Engineer: The target is a CENP-V/GFA domain-containing protein from Venturia: MDDTNGSHDTIYNGSCHCKFITYTVGLSLSTPDPRYNATITKCNCTICQKSGNLLIQPDSGTLKVLTPPNWRDVLGDYTFGEKRIHHYFCPHCGVRPFLEGVLVMGGEKIPVQRLNMLSIDGRVDGKEMIELKNIKVKYFSGRDDDWTRGLSDEPYEGGTW

The starting design is a 76-residue minibinder: QEDVDLDDIVSFLELVSAFAKSGDNSSEKVVKQYKKFLKYLRKNGEKIAKNPELAKKFRELYQQFERLIDALIHQQ

The predicted pose of the binder on its target:
């Protein structure tokens, strides 16, 4: 039976601890549709380790920050290196719910966005988030700039306890 | 309506897979191929999703590109 025409999104809400930041986001965690990247990664690089990041790419165009208004201007905004990636955080409680930016390589631009899964509070439909209890995390070694080692089912050394 | 572009989809997959596995991983070339891959996937993704073997291969390639993109994110 074809009951849904191409939609696999589950809509989640999330926030920082003090609720200064609130958002909704679409994730398609169990679809075989190749248009969606449902891989949850834990990277051992120092910014991810120190931030407590558990990152996923949101379904395109679905991350909507509900509060505060003008959030890109008012959230904490940490950048480093070439300063193209904005690691946003709550200026009051310090929680880091997402990052975004534009990679610029040889005149080509790729917008990127990653959500910290640990900032999710629940499903907008009110149902229990059972699907998240069984999700397997893949590990990524960003600390050594050795991205050719690929995703692992086990933590990489030096950062992901 | 049946889509008769299956051979084109397989040919595209093979071409991009060969690039992704080559030693030619300059950031500019990776970004250019990733944009081409995403555009193709957006246009043809529903057709690809109807073929489980192709969908799996495209998803694996997507994940391989995303590892490269994540490396670039962490270098910034």
């Amino acid at each position: 039976m074809d009951d849904t025409n191409g939609s696999h999104d589950t809509i989640y809400n999330g926030s920082c601890h003090c609720k200064f930041i609130t958002y909704t986001v679409g994730l398609s965690l169990s679809t075989p549709d190749p248009r969606y990247n449902a891989t949850i990664t834990k990277c051992n690089c120092t910014i991810c380790q120190k931030s407590g990041n558990l990152l996923i790419q949101p379904d395109s165009g679905t991350l909507k920050v509900l509060t505060p208004p003008n959030w890109r201007d008012v959230l904490g905004d940490y950048t480093f290196g070439e300063k193209r990636i904005h690691h946003y955080f709550c200026p009051h409680c310090g929680v880091r719910p997402f990052l975004e930016g534009v990679l610029v390589m040889g005149g080509e631009k790729i917008p990127v966005q990653r959500l910290n899964m640990l900032s999710i509070d629940g499903r907008v439909d009110g149902k229990e988030m059972i699907e998240l209890k069984n999700i397997k995390v893949k590990y990524f070694s960003g600390r050594d700039d050795d991205w050719t080692r690929g995703l692992s089912d086990e933590p990489y050394e030096g950062g992901t306890w | 309506q049946e889509d008769v572009d299956l051979d084109d989809i397989v040919s595209f997959l093979e071409l991009v897979s060969a690039f992704a596995k080559s030693g030619d991983n300059s950031s500019e070339k990776v970004v250019k191929q990733y944009k081409k891959f995403l555009k193709y996937l957006r246009k043809n993704g529903e057709k690809i999703a109807k073929n489980p073997e192709l969908a799996k291969k495209f998803r694996e390639l997507y994940q391989q590109f995303e590892r490269l993109i994540d490396a670039l994110i962490h270098q910034q």

Where do they meet?

Analyst: Binder helices 2 and 3 span the target's Pro34 loop, its strands around Leu103, Met105 and Arg114, and its Trp147 loop. The structures are modeled, so every binding effect is a prediction rather than a measurement.

Engineer: Round one makes p.Tyr34Arg, p.Ile48Val and p.Ala55Tyr in the binder. Tyr34 touches target Ile110; Ile48 and, faintly, Ala55 touch target Pro34. Does binding improve?

Analyst: No, a regression is predicted. No reliable pose emerges to explain it, and the starting design remains the current lead.

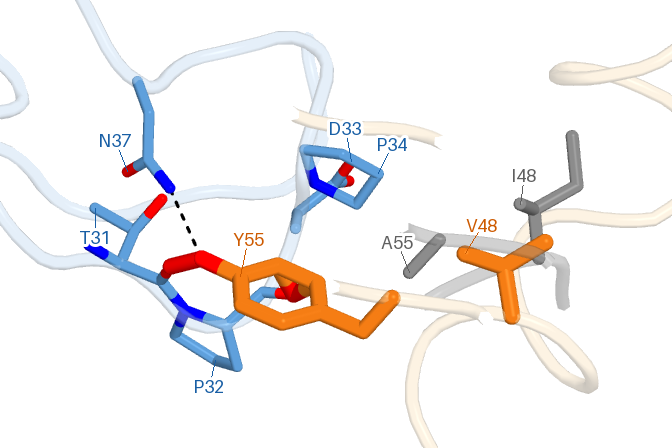
Mutations p.Ala55Tyr and p.Ile48Val near target Pro32 and Pro34, with old side chains gray, new ones orange and target residues blue. Only one of the repeated predictions is pictured each time, with dashes for its possible hydrogen bonds; a bond that most other predictions lack is treated as absent in the text.

Engineer: Take p.Glu28Tyr, p.Leu41Trp and p.Glu66Leu. Glu28 touches target Gly106, Leu41 meets target Pro34 and Arg35, and Glu66 pairs with target Arg114. Does this retain, exceed or fall short of the current lead's binding?

Analyst: It is predicted to fall short. Its placement is uncertain, leaving the cause open.

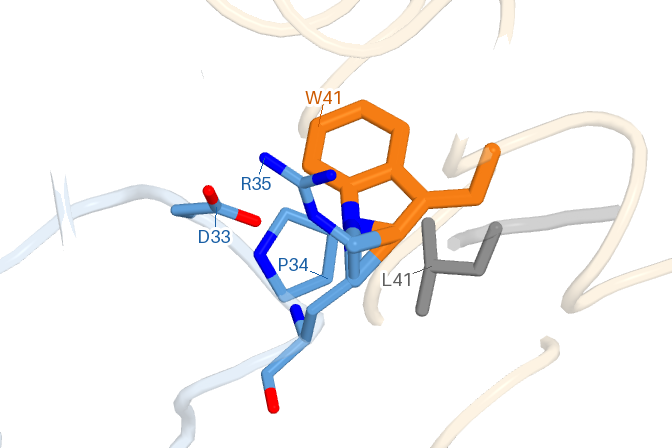
Mutation p.Leu41Trp beside target Asp33, Pro34 and Arg35.

Engineer: Consider p.Glu28Ala, p.Leu68Met and p.Ile73Ala. Glu28 meets target Gly106, Leu68 target Trp147, and Ile73 target Ile85, Leu103, Val112 and Arg114. Stronger, weaker or no change?

Analyst: Essentially no predicted change, so none is kept. Ala28 makes only glancing contact, Met68 still meets target Trp147, and Ala73 keeps just target Ile85. New hydrogen bonds from binder Gln76 to target Arg84 may offset the lost packing.

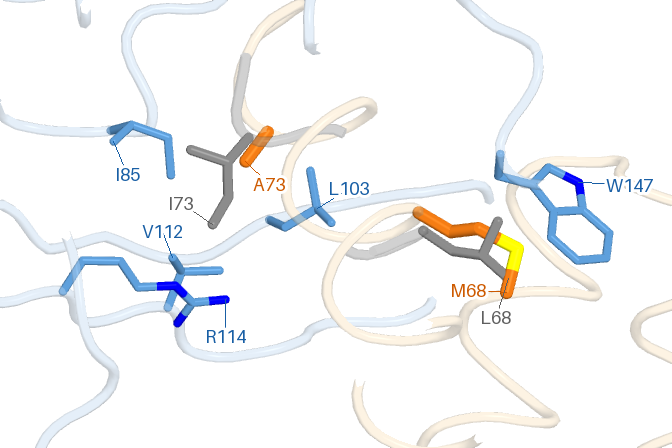
Mutations p.Ile73Ala and p.Leu68Met with target Ile85, Leu103 and Trp147.

Engineer: Mutations p.Arg59Ser and p.Tyr62His, replacing residues against target Pro34 and Asn37 respectively, would impair recognition. True?

Analyst: Not true; predicted recognition improves, and both are kept. Ser59 only grazes the target, while His62 hydrogen-bonds to target Pro34's backbone and contacts target Arg35 through Asn37. The smaller polar ring may suit this loop, though neither mutation is tested alone.

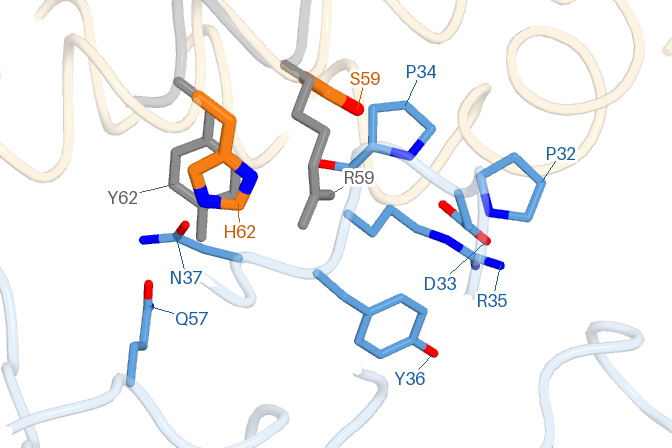
Mutations p.Tyr62His and p.Arg59Ser along target Pro32 through Asn37.

Engineer: Next are p.Ala55Lys, p.His62Glu and p.Leu72Tyr. Ala55 grazes the target loop that His62 bonds to, and Leu72 rests on target Leu103 and Met105. Is this an improvement?

Analyst: No, a large predicted regression, with no dependable pose. Losing the histidine or putting a hydroxyl against a hydrophobic patch could contribute.

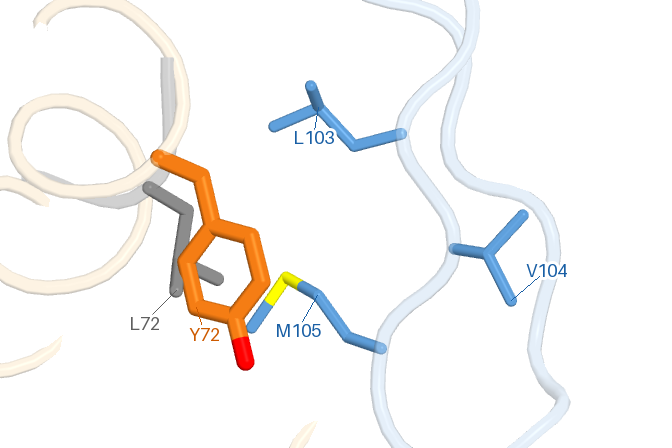
Mutation p.Leu72Tyr beside target Leu103 and Met105.

Engineer: How do p.Lys32Arg, p.Glu66Asn and p.Gln75Arg compare with the current lead? Lys32 touches target Glu108, Glu66 engages target Asn37, Gln57 and Arg114, and Gln75 skims target Asp145 and Trp147.

Analyst: Together they exceed its predicted binding and carry forward. Arg32 and Arg75 form salt bridges with target Glu108 and Asp145 respectively. Asn66 keeps the hydrogen bond to target Gln57 but loses the bridge to target Arg114. The new charge pairs plausibly outweigh that loss.

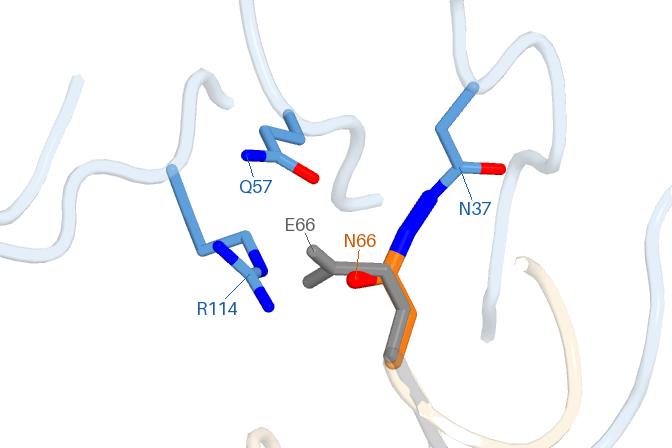
Mutation p.Glu66Asn among target Asn37, Gln57 and Arg114.

Engineer: Now p.Glu28Tyr, p.Leu72Phe and p.Ile73Val. Glu28 bonds to target Gly107's backbone, while Leu72 and Ile73 cover the patch around target Leu103. Stronger, weaker or unchanged?

Analyst: Weaker, as modeled. Tyr28 loses that bond, Phe72 gains no partners, and Val73 keeps only target Ile85 and Val112. Binder Arg32 also loses its bridge, which may matter more than trimming Ile73, since alanine there is tolerated in round three.

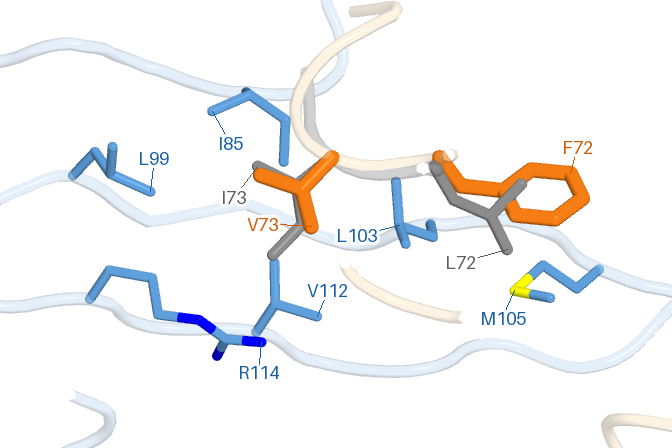
Mutations p.Ile73Val and p.Leu72Phe with target Ile85, Leu103, Met105 and Val112.

Engineer: In p.Val16Ala, p.Ala55Ser and p.Gln63Glu, Val16 has no steady partner, Ala55 skims target Pro32 and Pro34, and Gln63 hydrogen-bonds to target Thr39. Is it true that recognition suffers?

Analyst: No, it is predicted to improve, and all three stay. Ser55 hydrogen-bonds to target Pro32's backbone, Glu63 keeps its bond and adds target Leu151, and Ala16 remains unengaged. Either new contact could help.

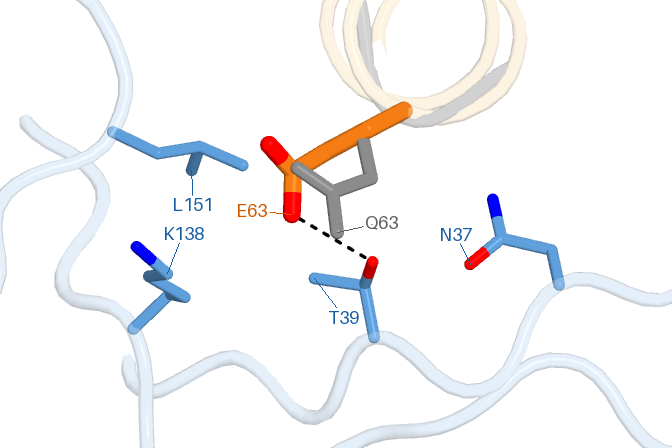
Mutation p.Gln63Glu near target Thr39, Lys138 and Leu151.

Engineer: Do p.Val31Leu, p.Gly45Thr and p.Glu63Tyr improve binding? Val31 meets target Met105, Glu108 and Ile110, Gly45 skims the target's Pro34 loop, and Glu63 holds target Thr39 and Leu151.

Analyst: No, predicted binding drops sharply. All three add bulk, so crowding is possible, but there is no trustworthy pose to confirm it.

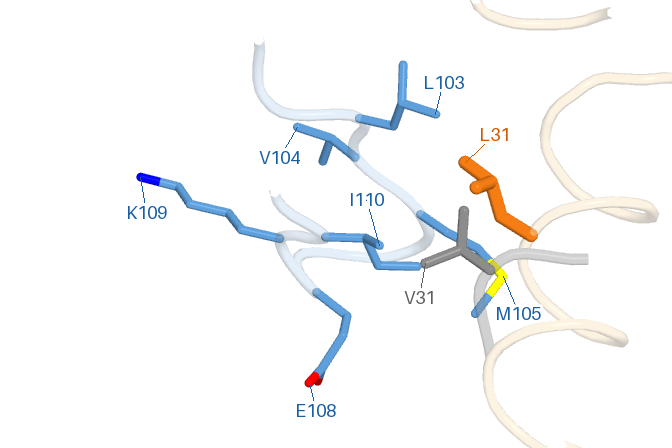
Mutation p.Val31Leu near target Met105, Glu108 and Ile110.

Engineer: Mutations p.His62Leu, p.Glu63Gln and p.Asn66His replace the hydrogen-bond partners of target Pro34, Thr39 and Gln57. Is the current lead's binding retained?

Analyst: The prediction falls far short. Gln63 keeps its bond, but Leu62 merely touches target Asn37, and His66 hardly reaches target Gln57. Those lost hydrogen bonds are a likely cost.

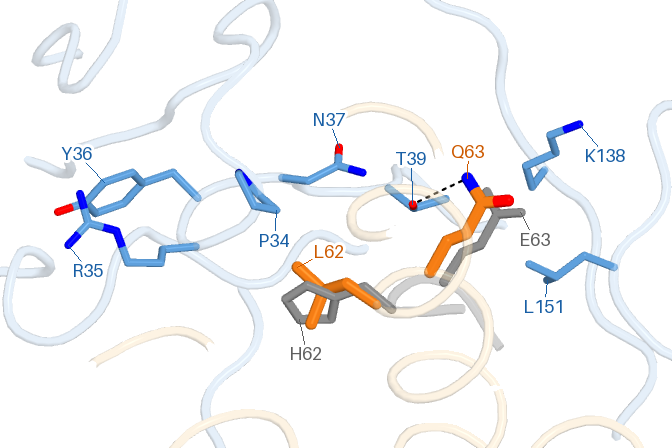
Mutations p.Glu63Gln and p.His62Leu with target Pro34, Asn37 and Thr39.

Engineer: Sort p.Gly23Ala, p.Glu63Leu and p.Asp70Tyr as stronger, weaker or unchanged. Gly23 grazes target Trp147, Glu63 bonds to target Thr39, and Asp70 bridges to target Arg114 and touches target Phe140.

Analyst: A weaker binder is expected. Ala23 has no steady contact and Leu63 packs without bonding. Tyr70 trades the salt bridge for a hydrogen bond to target Thr41, probably a poor exchange beside a positive charge.

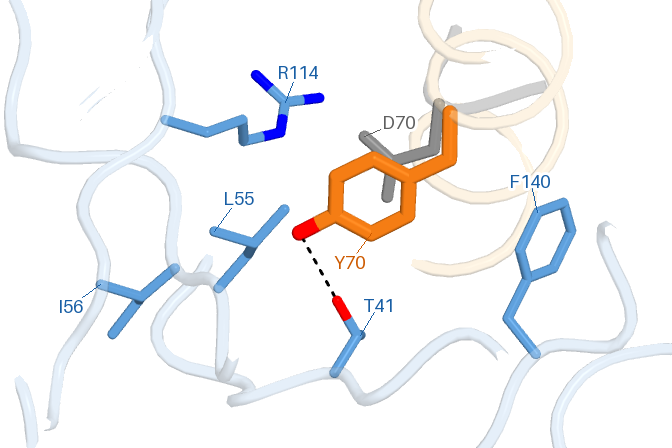
Mutation p.Asp70Tyr among target Thr41, Arg114 and Phe140.

Engineer: With p.Glu46Trp and p.Ala49Leu, where Glu46 skims target Arg35 and Ala49 touches target Asp33, recognition would be impaired. True?

Analyst: True, severely so in the prediction. Trp46 finds no steady partner. Leu49 adds target Pro34, but binder Ser27 and Glu28 lose target Met105, suggesting that bulk here shifts helix 2.

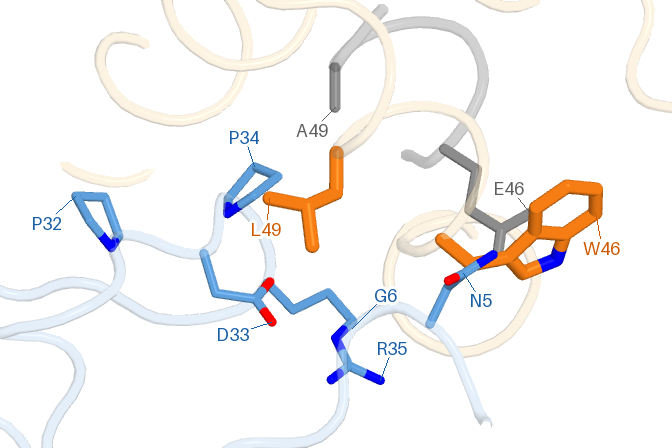
Mutations p.Ala49Leu and p.Glu46Trp beside target Asp33, Pro34 and Arg35.

Engineer: Next come p.Phe58Leu, p.His62Met and p.Ile73Trp. Phe58 and His62 engage target Pro34, and Ile73 sits in the target's Leu103 patch. Any improvement?

Analyst: No, a large computed regression. Leu58 keeps its contact and Trp73 adds target Leu55 and Leu99, but binder positions 62 and 63 lose their hydrogen bonds. Extra hydrophobic contact apparently cannot compensate.

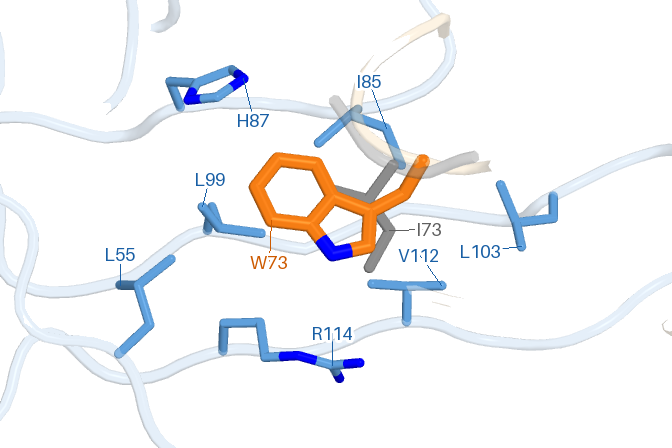
Mutation p.Ile73Trp among target Leu55, Ile85, Leu99 and Leu103.

Engineer: Take p.Ala49His, p.Ser59Ala and p.Ala71Trp. Ala49 touches target Asp33, Ser59 skims target Pro34, and Ala71 skims target Phe140 and Asp145. Above, level with or below the current lead?

Analyst: Far below in predicted binding. His49 and Trp71 bond to the backbones of target Pro32 and Asp144 respectively, and Ala59 rests on target Pro34. Binder Glu28 loses its hydrogen bond, but the contacts don't explain so large a drop.

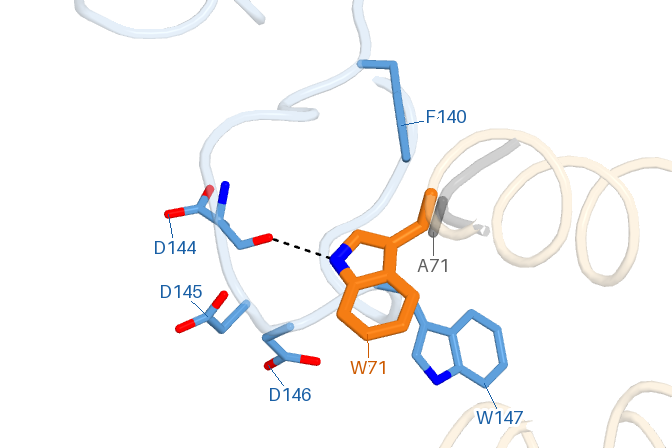
Mutation p.Ala71Trp beside target Phe140, Asp144 and Trp147.

Engineer: Consider p.Asp5Asn, p.Val31Ile and p.Ala71Lys. Asp5 has no steady partner, Val31 meets target Met105, Glu108 and Ile110, and Ala71 grazes target Phe140 and Asp145. Stronger, weaker or no change?

Analyst: Stronger, by prediction, and all three are kept. Asn5 stays unengaged, while Ile31 adds target Leu103 and Lys109. Lys71 lies against target Phe140 and Trp147, bridges to target Asp144 and hydrogen-bonds to that loop's backbone. A flexible cation may suit this acidic loop better than tryptophan, and isoleucine preserves valine's beta branching where leucine does not.

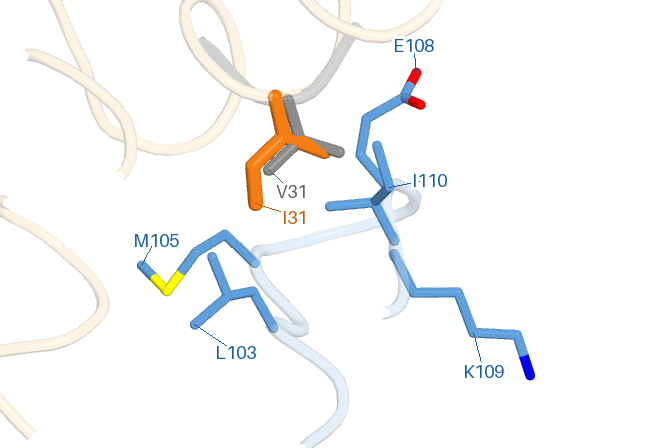
Mutation p.Val31Ile with target Leu103, Met105 and Ile110.

Engineer: For p.Lys29Glu and p.Glu46Asp, Lys29 has no steady contact and Glu46 skims target Arg35. Would recognition be impaired?

Analyst: Yes, in the prediction, so both are dropped. Glu29 remains unengaged and Asp46 gains a bridge to target Arg35, but binder Ile31 loses target Leu103 and Lys109. Lost packing may outweigh the bridge.

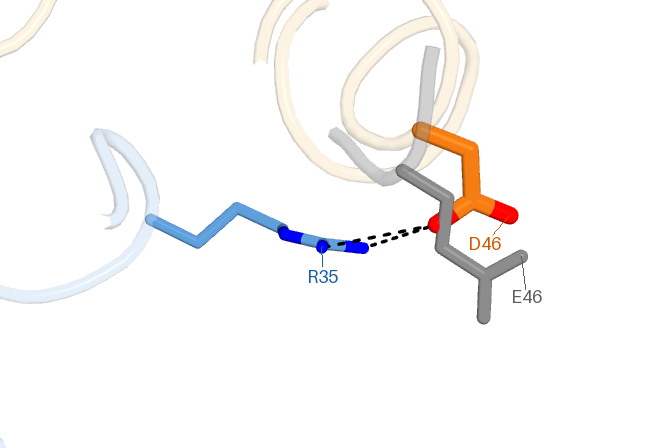
Mutation p.Glu46Asp beside target Arg35.

Engineer: Which design is best overall?

Analyst: The one from round fifteen, with a confidently modeled interface and far better predicted binding than the start: QEDVNLDDIVSFLELASAFAKSGDNSSEKVIRQYKKFLKYLRKNGEKIAKNPELSKKFSELHEQFNRLIDKLIHRQ

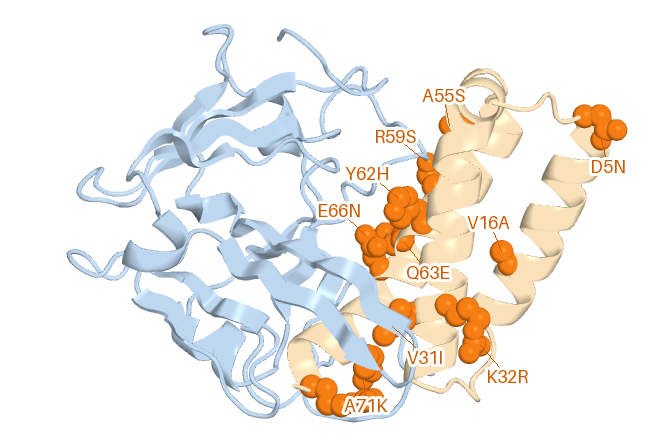
The final complex, with the target pale blue, the binder pale orange and side chains changed from the start as orange spheres.

Engineer: What does this target want from a binder?

Analyst: The mutations come in groups, so individual preferences are inferences. The predictions favor aliphatic binder residues at 31, 72 and 73 against the target's Leu103 patch, although 73 can tolerate alanine. They favor complementary charges: binder Arg32, Lys71 and Arg75 facing target Glu108, Asp144 and Asp145, and binder Asp70 facing target Arg114. They also favor hydrogen bonds from binder His62, Glu63 and Asn66 to target Pro34, Thr39 and Gln57, with small residues at binder positions 49 and 55.

They disfavor combinations that remove those bonds, add bulk beside the target's Pro34 loop, or put aromatics at binder positions 70 through 73, even when new contacts appear.